# Substitution by substitution: a minibinder for a Bacillus ArsR-type protein

The target was an HTH arsR-type domain-containing protein from Bacillus, or possibly one domain of it: MPKAFYMNINDYERPADILRMLGHPMRLMIVRELISKGPLNVSELQKLLRVPQSTMSQQLIKLKQFKMVSYERKGNEIYYKVSDEKVIESMKELECLQQWT

The starting design was a 93-residue minibinder: SLFKEVGGEGVRRLRKQLSPIMSEKDFYEILDEAARRLGFDPNDPKAVIEFGRHLARKSGAILLMMVDFNKKNKTHIITEDQIINIIVDAIRQ

Folding the sequences together gives this model.
């Protein structure tokens, strides 16, 4: 009789979402810059990544929707940051695996 | 199992990811069988080290494939054979 395991989908939903979100090249680069350079607004991210504002906004909306980034308002500017330790740890693991492949 | 001794970072990461759902014994039995199906002798330290490097490269993909399998089939149950097939498929990619 083959062994079967209980893999509660709800317990793995967050790690899976993080891995899927970071599997997109643009989102990976945005998250890397936010972890490395701290809170950044859209204009700063556009300059660093050299992408159109509409492209940046679409990716930031998705990252915010999946709680990959948080933000705070400072004056008239919105600054994005990464504060979820699971996101930071997942990024470190992805960078380590890329070095070994 | 030699995977516990010399399997490396790929084995340790996958073990951590799967520890909530399976025992240490079941985990290493699964790795031994996946290795055998891919032509790696789990009793040969050189083969185990090389397989561990494949696991390191594919550990994220393996987890996602397991989650996607359960979501597609609307189940919280995954069998030993299904996990072995997922590992083998991920490494062959």

The site spanned the target's N-terminal strand and flanking loops (Lys3 to Asn8), a helical stretch from Ile9 to Arg20, and a C-terminal helix bearing Glu93, Cys96, Leu97 and Trp100. The binder paired a short strand with the first region and met the helices with its own second and fourth helices.

None of these binders was made or tested, so all structures and binding effects are predictions. Each mutant was built on, and compared with, the best design so far, called the incumbent.

## 1. K71V/E80K

K71V/E80K was a large predicted loss for binding. Binder Lys71 had rested against target Ile9, while binder Glu80 had touched target Lys3 and shared a backbone hydrogen bond with it. The mutant could not be placed reliably, leaving its contacts unknown. The new lysine may have repelled Lys3, but either substitution could have been responsible.

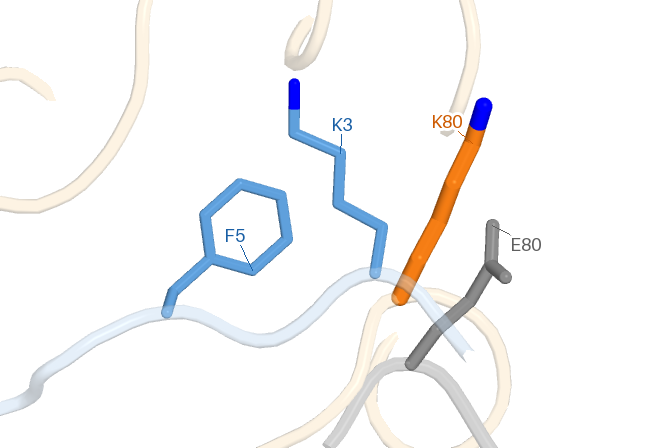
E80K, with the old side chain in gray, the new one in orange, and target Lys3 and Phe5 in blue. Here and below, any dashes link polar atoms that lie close in one sampled model; the text goes by what most predictions agree on, which may be fewer bonds.

## 2. A56R/H76Y

Scoring A56R/H76Y suggested poorer predicted binding. Binder Ala56 had grazed target Leu97, whereas arginine reached target Cys96, and binder Arg57 replaced Arg13 against Leu97. At loop position 76, tyrosine kept the backbone pairing with target Met7 and met Tyr6, but lost histidine's contact with Asn8 and hydrogen bond to the Ile9 backbone. Either rearrangement could have been costly.

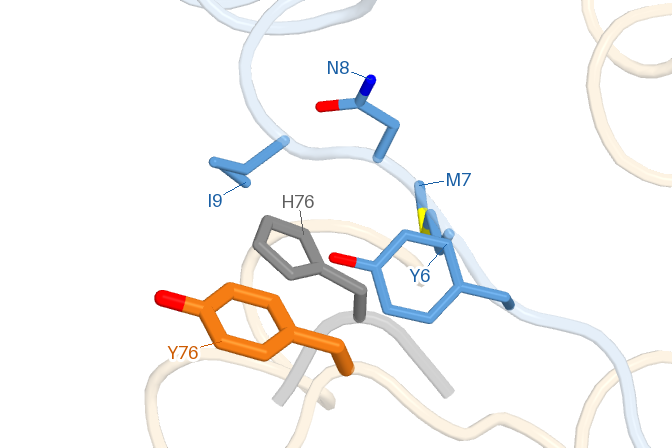
H76Y beside target Tyr6, Met7, Asn8 and Ile9.

## 3. S59T/L64A

As a variant of the incumbent, S59T/L64A was predicted to be a weaker binder. Leu64, on the binder's fourth helix, had nestled against target Ala16, Leu19 and Arg20, while alanine only skimmed Ala16 and Arg20. Position 59 made no lasting target contact with either side chain, so lost hydrophobic packing at 64 seemed the likelier cause.

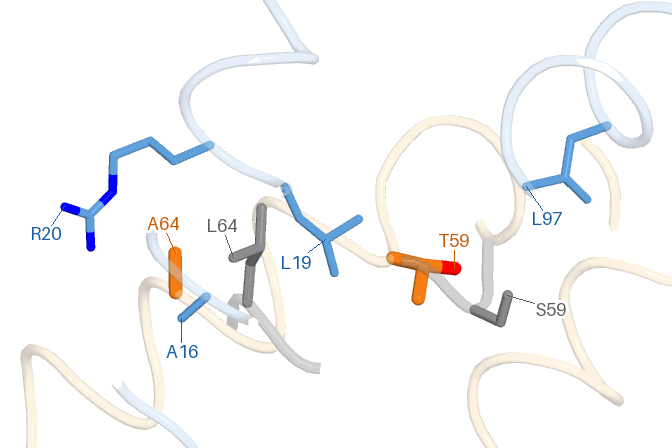
S59T/L64A with target Ala16, Leu19, Arg20 and Leu97.

## 4. L63G

L63G rendered the modelled binder far less sticky toward the target. Binder Leu63 had lain against target Tyr12 and Leu19, and without it no trustworthy arrangement of the complex emerged. Glycine has no side chain to bury and tends to destabilize helices, so both packing and helix stability may have suffered.

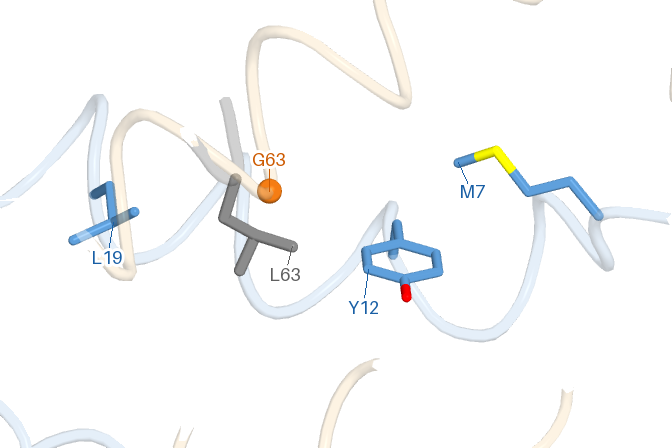
L63G near target Met7, Tyr12 and Leu19.

## 5. N70I

N70I was a predicted gain for binding and became the incumbent. Asn70, on the binder's fourth helix, had touched target Ile9, and isoleucine reached both Ile9 and Met7. A nonpolar side chain probably suited these greasy neighbors better than an amide did. Elsewhere, binder Arg13 gained a salt bridge to target Glu93, while binder Val67 left target Tyr12 and binder His76 lost its Asn8 contact and Ile9 hydrogen bond.

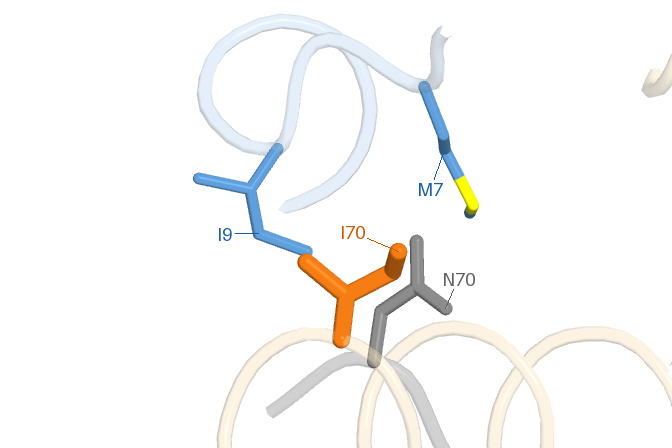
N70I beside target Met7 and Ile9.

## 6. K71M/I77T

Predictions for K71M/I77T pointed to poorer binding. Methionine at 71 preserved lysine's contact with target Ile9. On the binder's strand, however, Ile77 had leaned on target Tyr6, and the smaller, more polar threonine only brushed Phe5 and Tyr6. Reduced cover for the tyrosine ring was a plausible cause, though the substitutions were not separated.

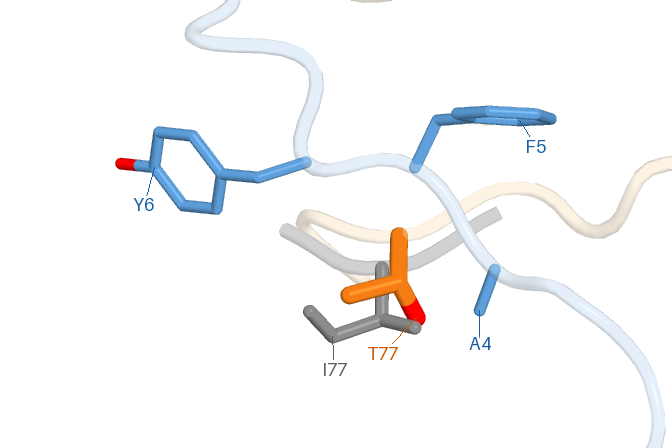
I77T opposite target Ala4, Phe5 and Tyr6.

## 7. I21N

Compared with the incumbent, I21N was a far weaker predicted binder. From a binder loop, Ile21 had contacted target Phe5, Tyr6 and Met7. Asparagine retained only Tyr6, adding a hydrogen bond to its backbone, and binder Leu64 lost target Leu19. New contacts elsewhere, including binder Arg53 against target Trp100, apparently could not offset putting a polar group in a hydrophobic cluster.

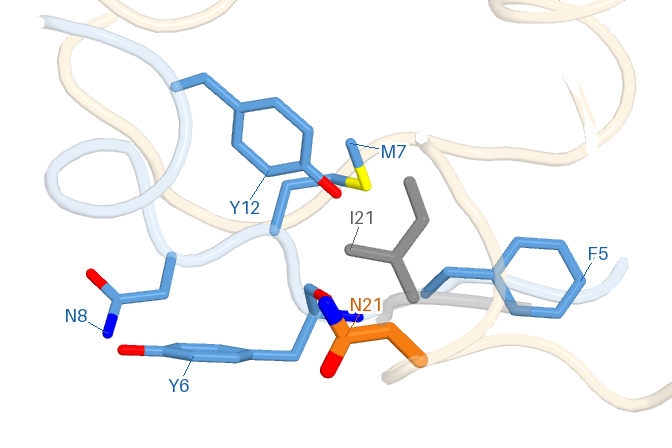
I21N with target Phe5, Tyr6, Met7, Asn8 and Tyr12.

## 8. G60M/I78M

G60M/I78M left the binder less sticky in the prediction. Binder Gly60 had scarcely reached target Leu19, whereas methionine engaged Leu19, Glu93, Leu94 and Leu97. Position 78 kept its backbone bond to target Phe5, and binder Lys71 gained a salt bridge to target Glu13. These richer contacts did not explain the loss. Crowding at 60 or losing a strand-favoring isoleucine at 78 might have contributed.

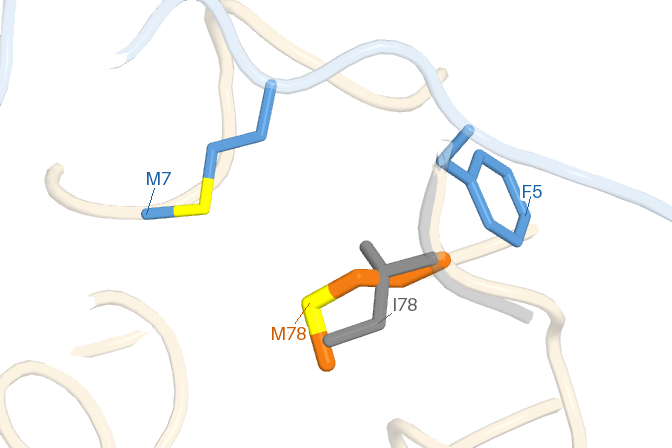
I78M beside target Phe5 and Met7.

## 9. R13T/A56M

R13T/A56M was computed to be roughly binding-neutral and was not kept. Threonine gave up binder Arg13's salt bridge to target Glu93 and its contact with Leu97. Methionine at 56 kept alanine's contact with Leu97 and extended to target Trp100. A loss and a gain may have cancelled, or neither mattered much.

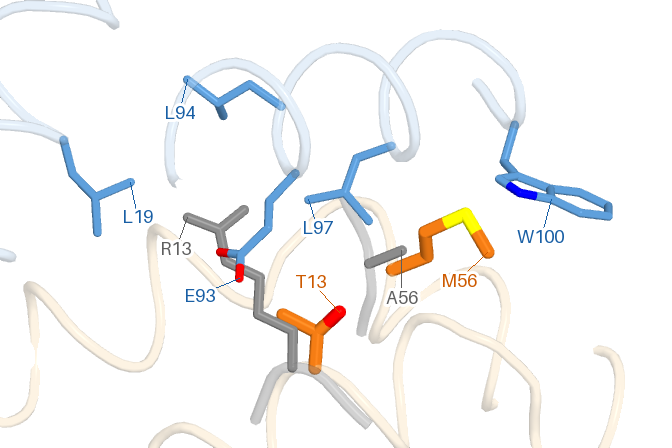
R13T/A56M with target Leu19, Glu93, Leu94, Leu97 and Trp100.

## 10. E9I

Scoring E9I suggested essentially unchanged predicted binding, so the incumbent stayed. Glu9, on the binder's second helix, had touched target Leu97, and isoleucine met Cys96 and Trp100 instead. The more hydrophobic side chain seemed simply to trade one patch of the target's helix for another.

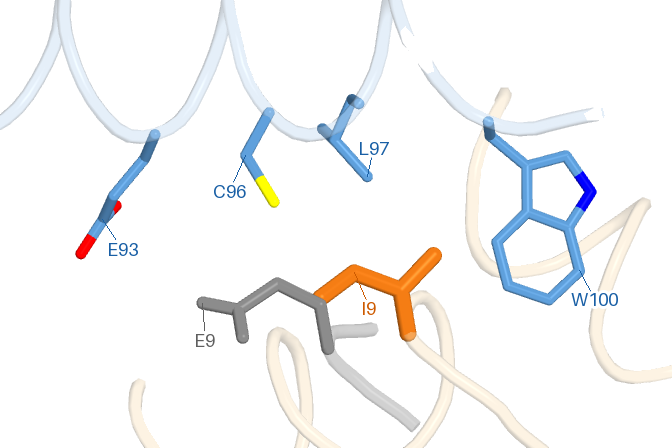
E9I near target Glu93, Cys96, Leu97 and Trp100.

## 11. M22L/L64M

M22L/L64M was modelled as a weaker binder than the incumbent. Loop position 22 still touched target Phe5, but neighboring binder Ile21 lost target Tyr6. Methionine at 64 held target Ala16 and Arg20 while missing Leu19. Both substitutions preserved hydrophobicity, so side-chain shape probably mattered, and a new salt bridge from binder Lys71 to target Glu13 did not rescue the mutant.

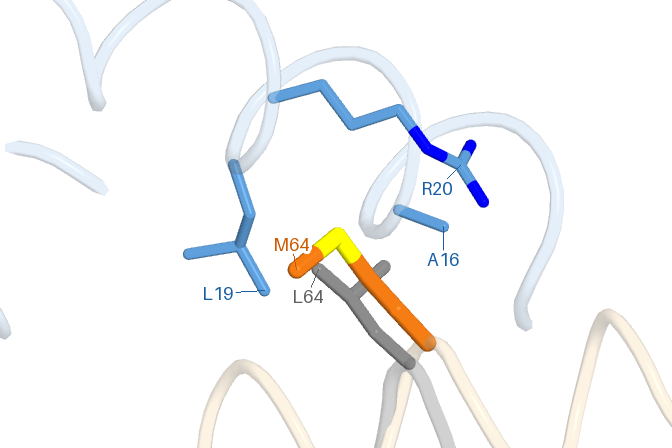
L64M beside target Ala16, Leu19 and Arg20.

## 12. E9A/H76N

E9A/H76N was predicted to make the binder stickier, and both substitutions were carried forward. Alanine at 9 lay against target Trp100, where glutamate had touched Leu97. Asparagine at 76 preserved histidine's contact with target Tyr6 and backbone bond to Met7. A small, helix-favoring residue may have suited the spot beside the tryptophan, but these modest contact changes did not clearly explain the gain.

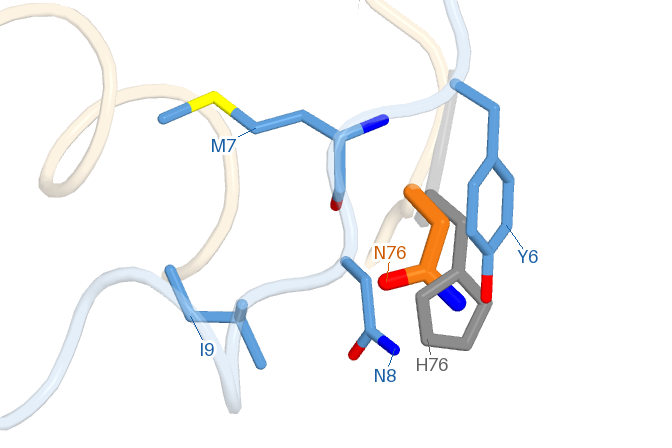
H76N alongside target Tyr6, Met7, Asn8 and Ile9.

## 13. D26E/K71Y

D26E/K71Y was a computed loss for binding. On the binder's third helix, glutamate at 26 reproduced aspartate's salt bridge to target Lys3 and contact with Phe5. Tyrosine at 71 stayed against target Ile9, but replaced the incumbent's salt bridge to target Glu13 with a hydrogen bond. Losing that charge pair may have hurt, as might fitting a longer acid at 26.

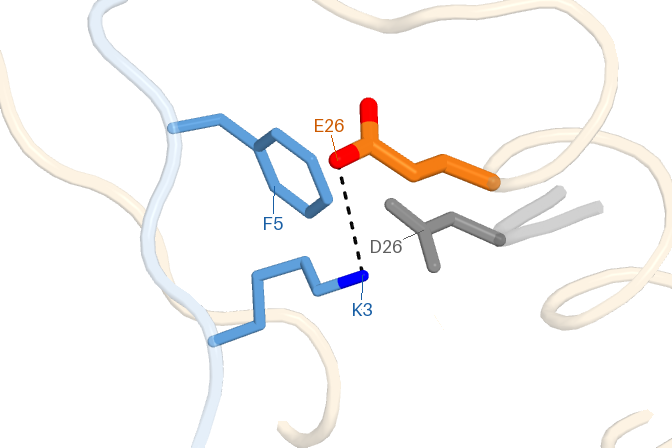
D26E beside target Lys3 and Phe5.

## 14. R13F/Q17M

Predictions for R13F/Q17M indicated better binding, making it the incumbent. Phenylalanine at 13 gave up the salt bridge but still lay against target Glu93 and Leu97. Methionine at 17 kept the backbone hydrogen bond to target Tyr12 and added packing against Tyr12 and Pro15. Binder Ala9 also gained target Leu97, and binder Ala56 gained Trp100. Together, the substitutions probably gave the second helix a better-fitting nonpolar face.

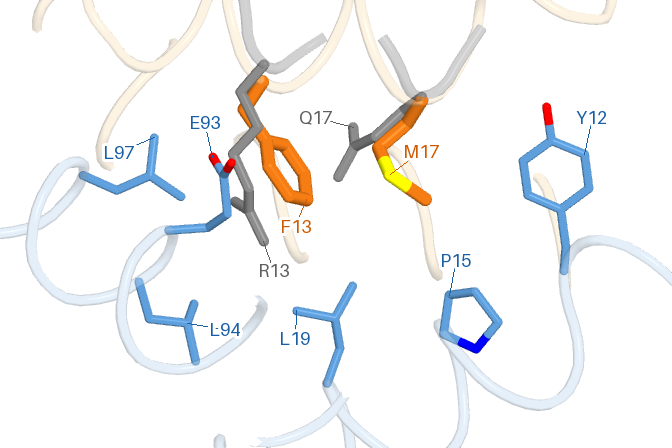
R13F/Q17M with target Tyr12, Pro15, Leu19, Glu93, Leu94 and Leu97.

## 15. A56F

As a variant of the incumbent, A56F was a far weaker predicted binder. Binder Ala56 had sat against target Trp100. Phenylalanine found no stable target contact, and binder Ala9 lost Trp100 too. The rigid ring probably could not fit where flexible methionine had been tolerated in mutant 9.

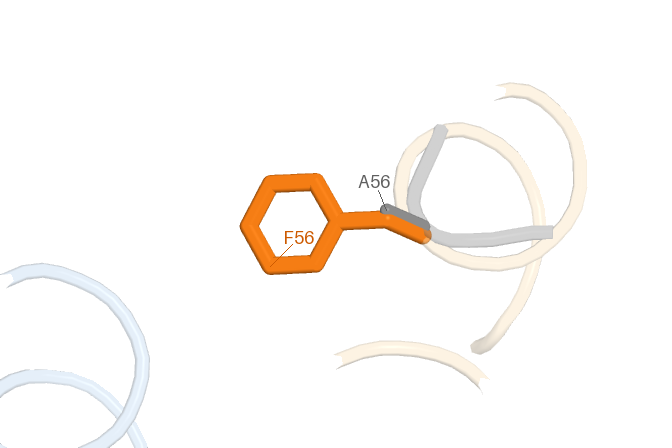
A56F, with the old binder laid onto the new pose and no target residue close enough to draw.

## 16. A9E/N76H

A9E/N76H left the modelled binder about as sticky as before and was not adopted. Glutamate at 9 kept target Cys96 and Trp100 but lost Leu97, while histidine at 76 made the same contacts as asparagine. This reversed mutant 12 at no clear cost, suggesting that the earlier benefit depended on the surrounding sequence.

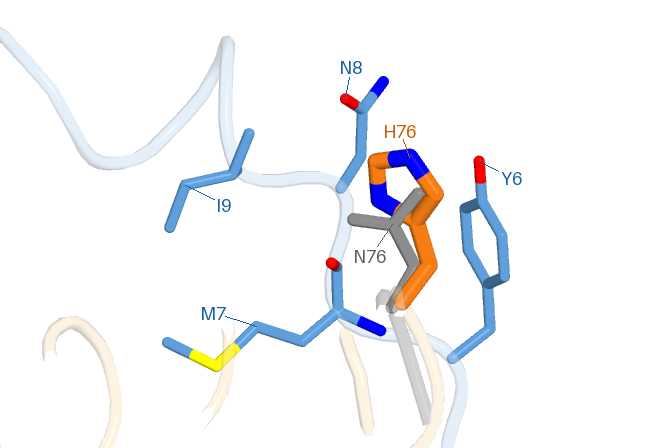
N76H beside target Tyr6, Met7, Asn8 and Ile9.

## 17. A9E/F13R

A9E/F13R was a large loss for predicted binding. Both binder positions let go of target Leu97, and position 9 also lost Trp100. Binder Lys16 lost its salt bridge to target Glu93, and binder Met17 left target Pro15. Since A9E had been tolerated in mutant 16, removing Phe13 was the likelier cause, perhaps compounded by placing two charged residues at this largely nonpolar patch.

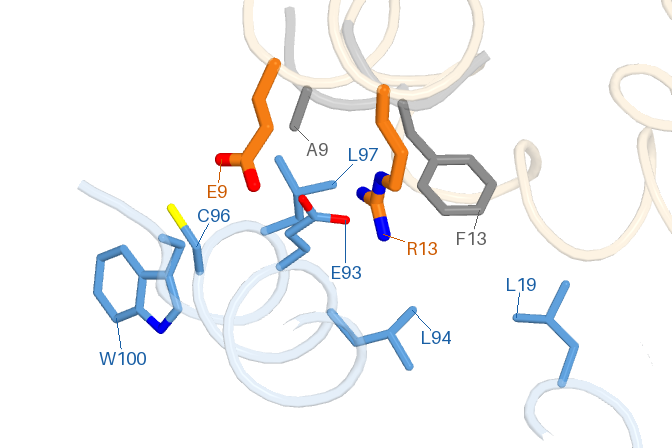
A9E/F13R with target Leu19, Glu93, Leu94, Cys96, Leu97 and Trp100.

## 18. E29A/N76F

Scoring E29A/N76F suggested little change in predicted binding, and the incumbent stayed. Alanine removed binder Glu29's salt bridge to target Lys3. Phenylalanine at 76 kept the contact with target Tyr6 and backbone bond to Met7, and added Ile9. The bridge may have been dispensable with binder Asp26 also serving Lys3, or the new packing compensated.

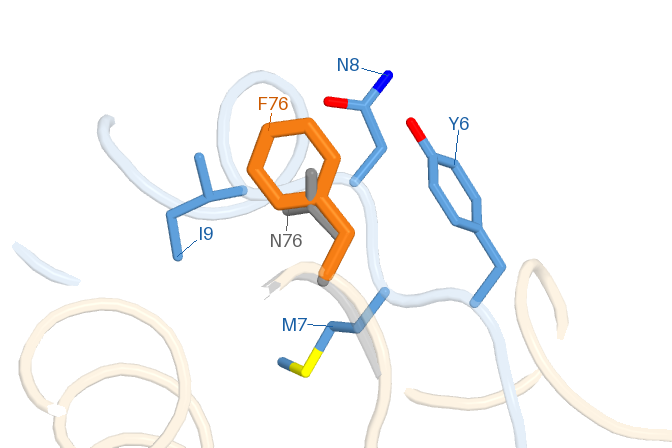
N76F near target Tyr6, Met7, Asn8 and Ile9.

## What this target wants from a binder

The best design was mutant 14, which carried E9A/R13F/Q17M/N70I/H76N and was predicted to bind far better than the start, with a confidently modelled interface: SLFKEVGGAGVRFLRKMLSPIMSEKDFYEILDEAARRLGFDPNDPKAVIEFGRHLARKSGAILLMMVDFIKKNKTNIITEDQIINIIVDAIRQ

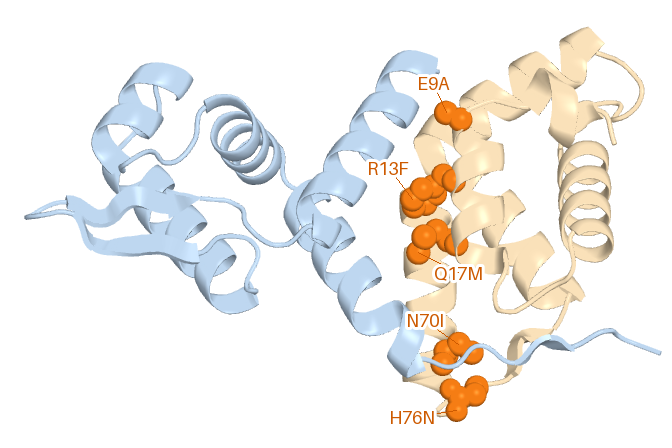
The final complex, with the target pale blue, the binder pale orange and the substituted side chains as orange spheres.

The predictions favored hydrophobic side chains over the target's N-terminal strand and adjoining helical stretch. Single substitutions gave the clearest evidence: binder Ile21 against target Phe5, Tyr6 and Met7, binder Leu63 against target Tyr12 and Leu19, and binder Ile70 against target Met7 and Ile9. Paired substitutions also supported keeping binder Leu64 and Ile77, and using Phe13 with Met17 to cover target Leu97, Tyr12 and Pro15.

Around that core, binder positions 76, 78 and 80 paired with the target's backbone, with 76 accepting several side chains. Binder Asp26 and Glu29 matched target Lys3, binder Asp68 matched target Arg20, and binder Lys16 matched target Glu89 and Glu93. Alanines at binder positions 9 and 56 fitted against target Trp100, although position 9 was fairly tolerant.

The predictions argued against a polar residue at binder position 21, glycine at 63, phenylalanine at 56, and restoring charges at 9 and 13 together. Every replacement of binder Lys71 also fared worse, though always alongside another substitution. Extra contacts alone did not ensure a gain, and the best predicted binding came from nonpolar side chains shaped for the space available.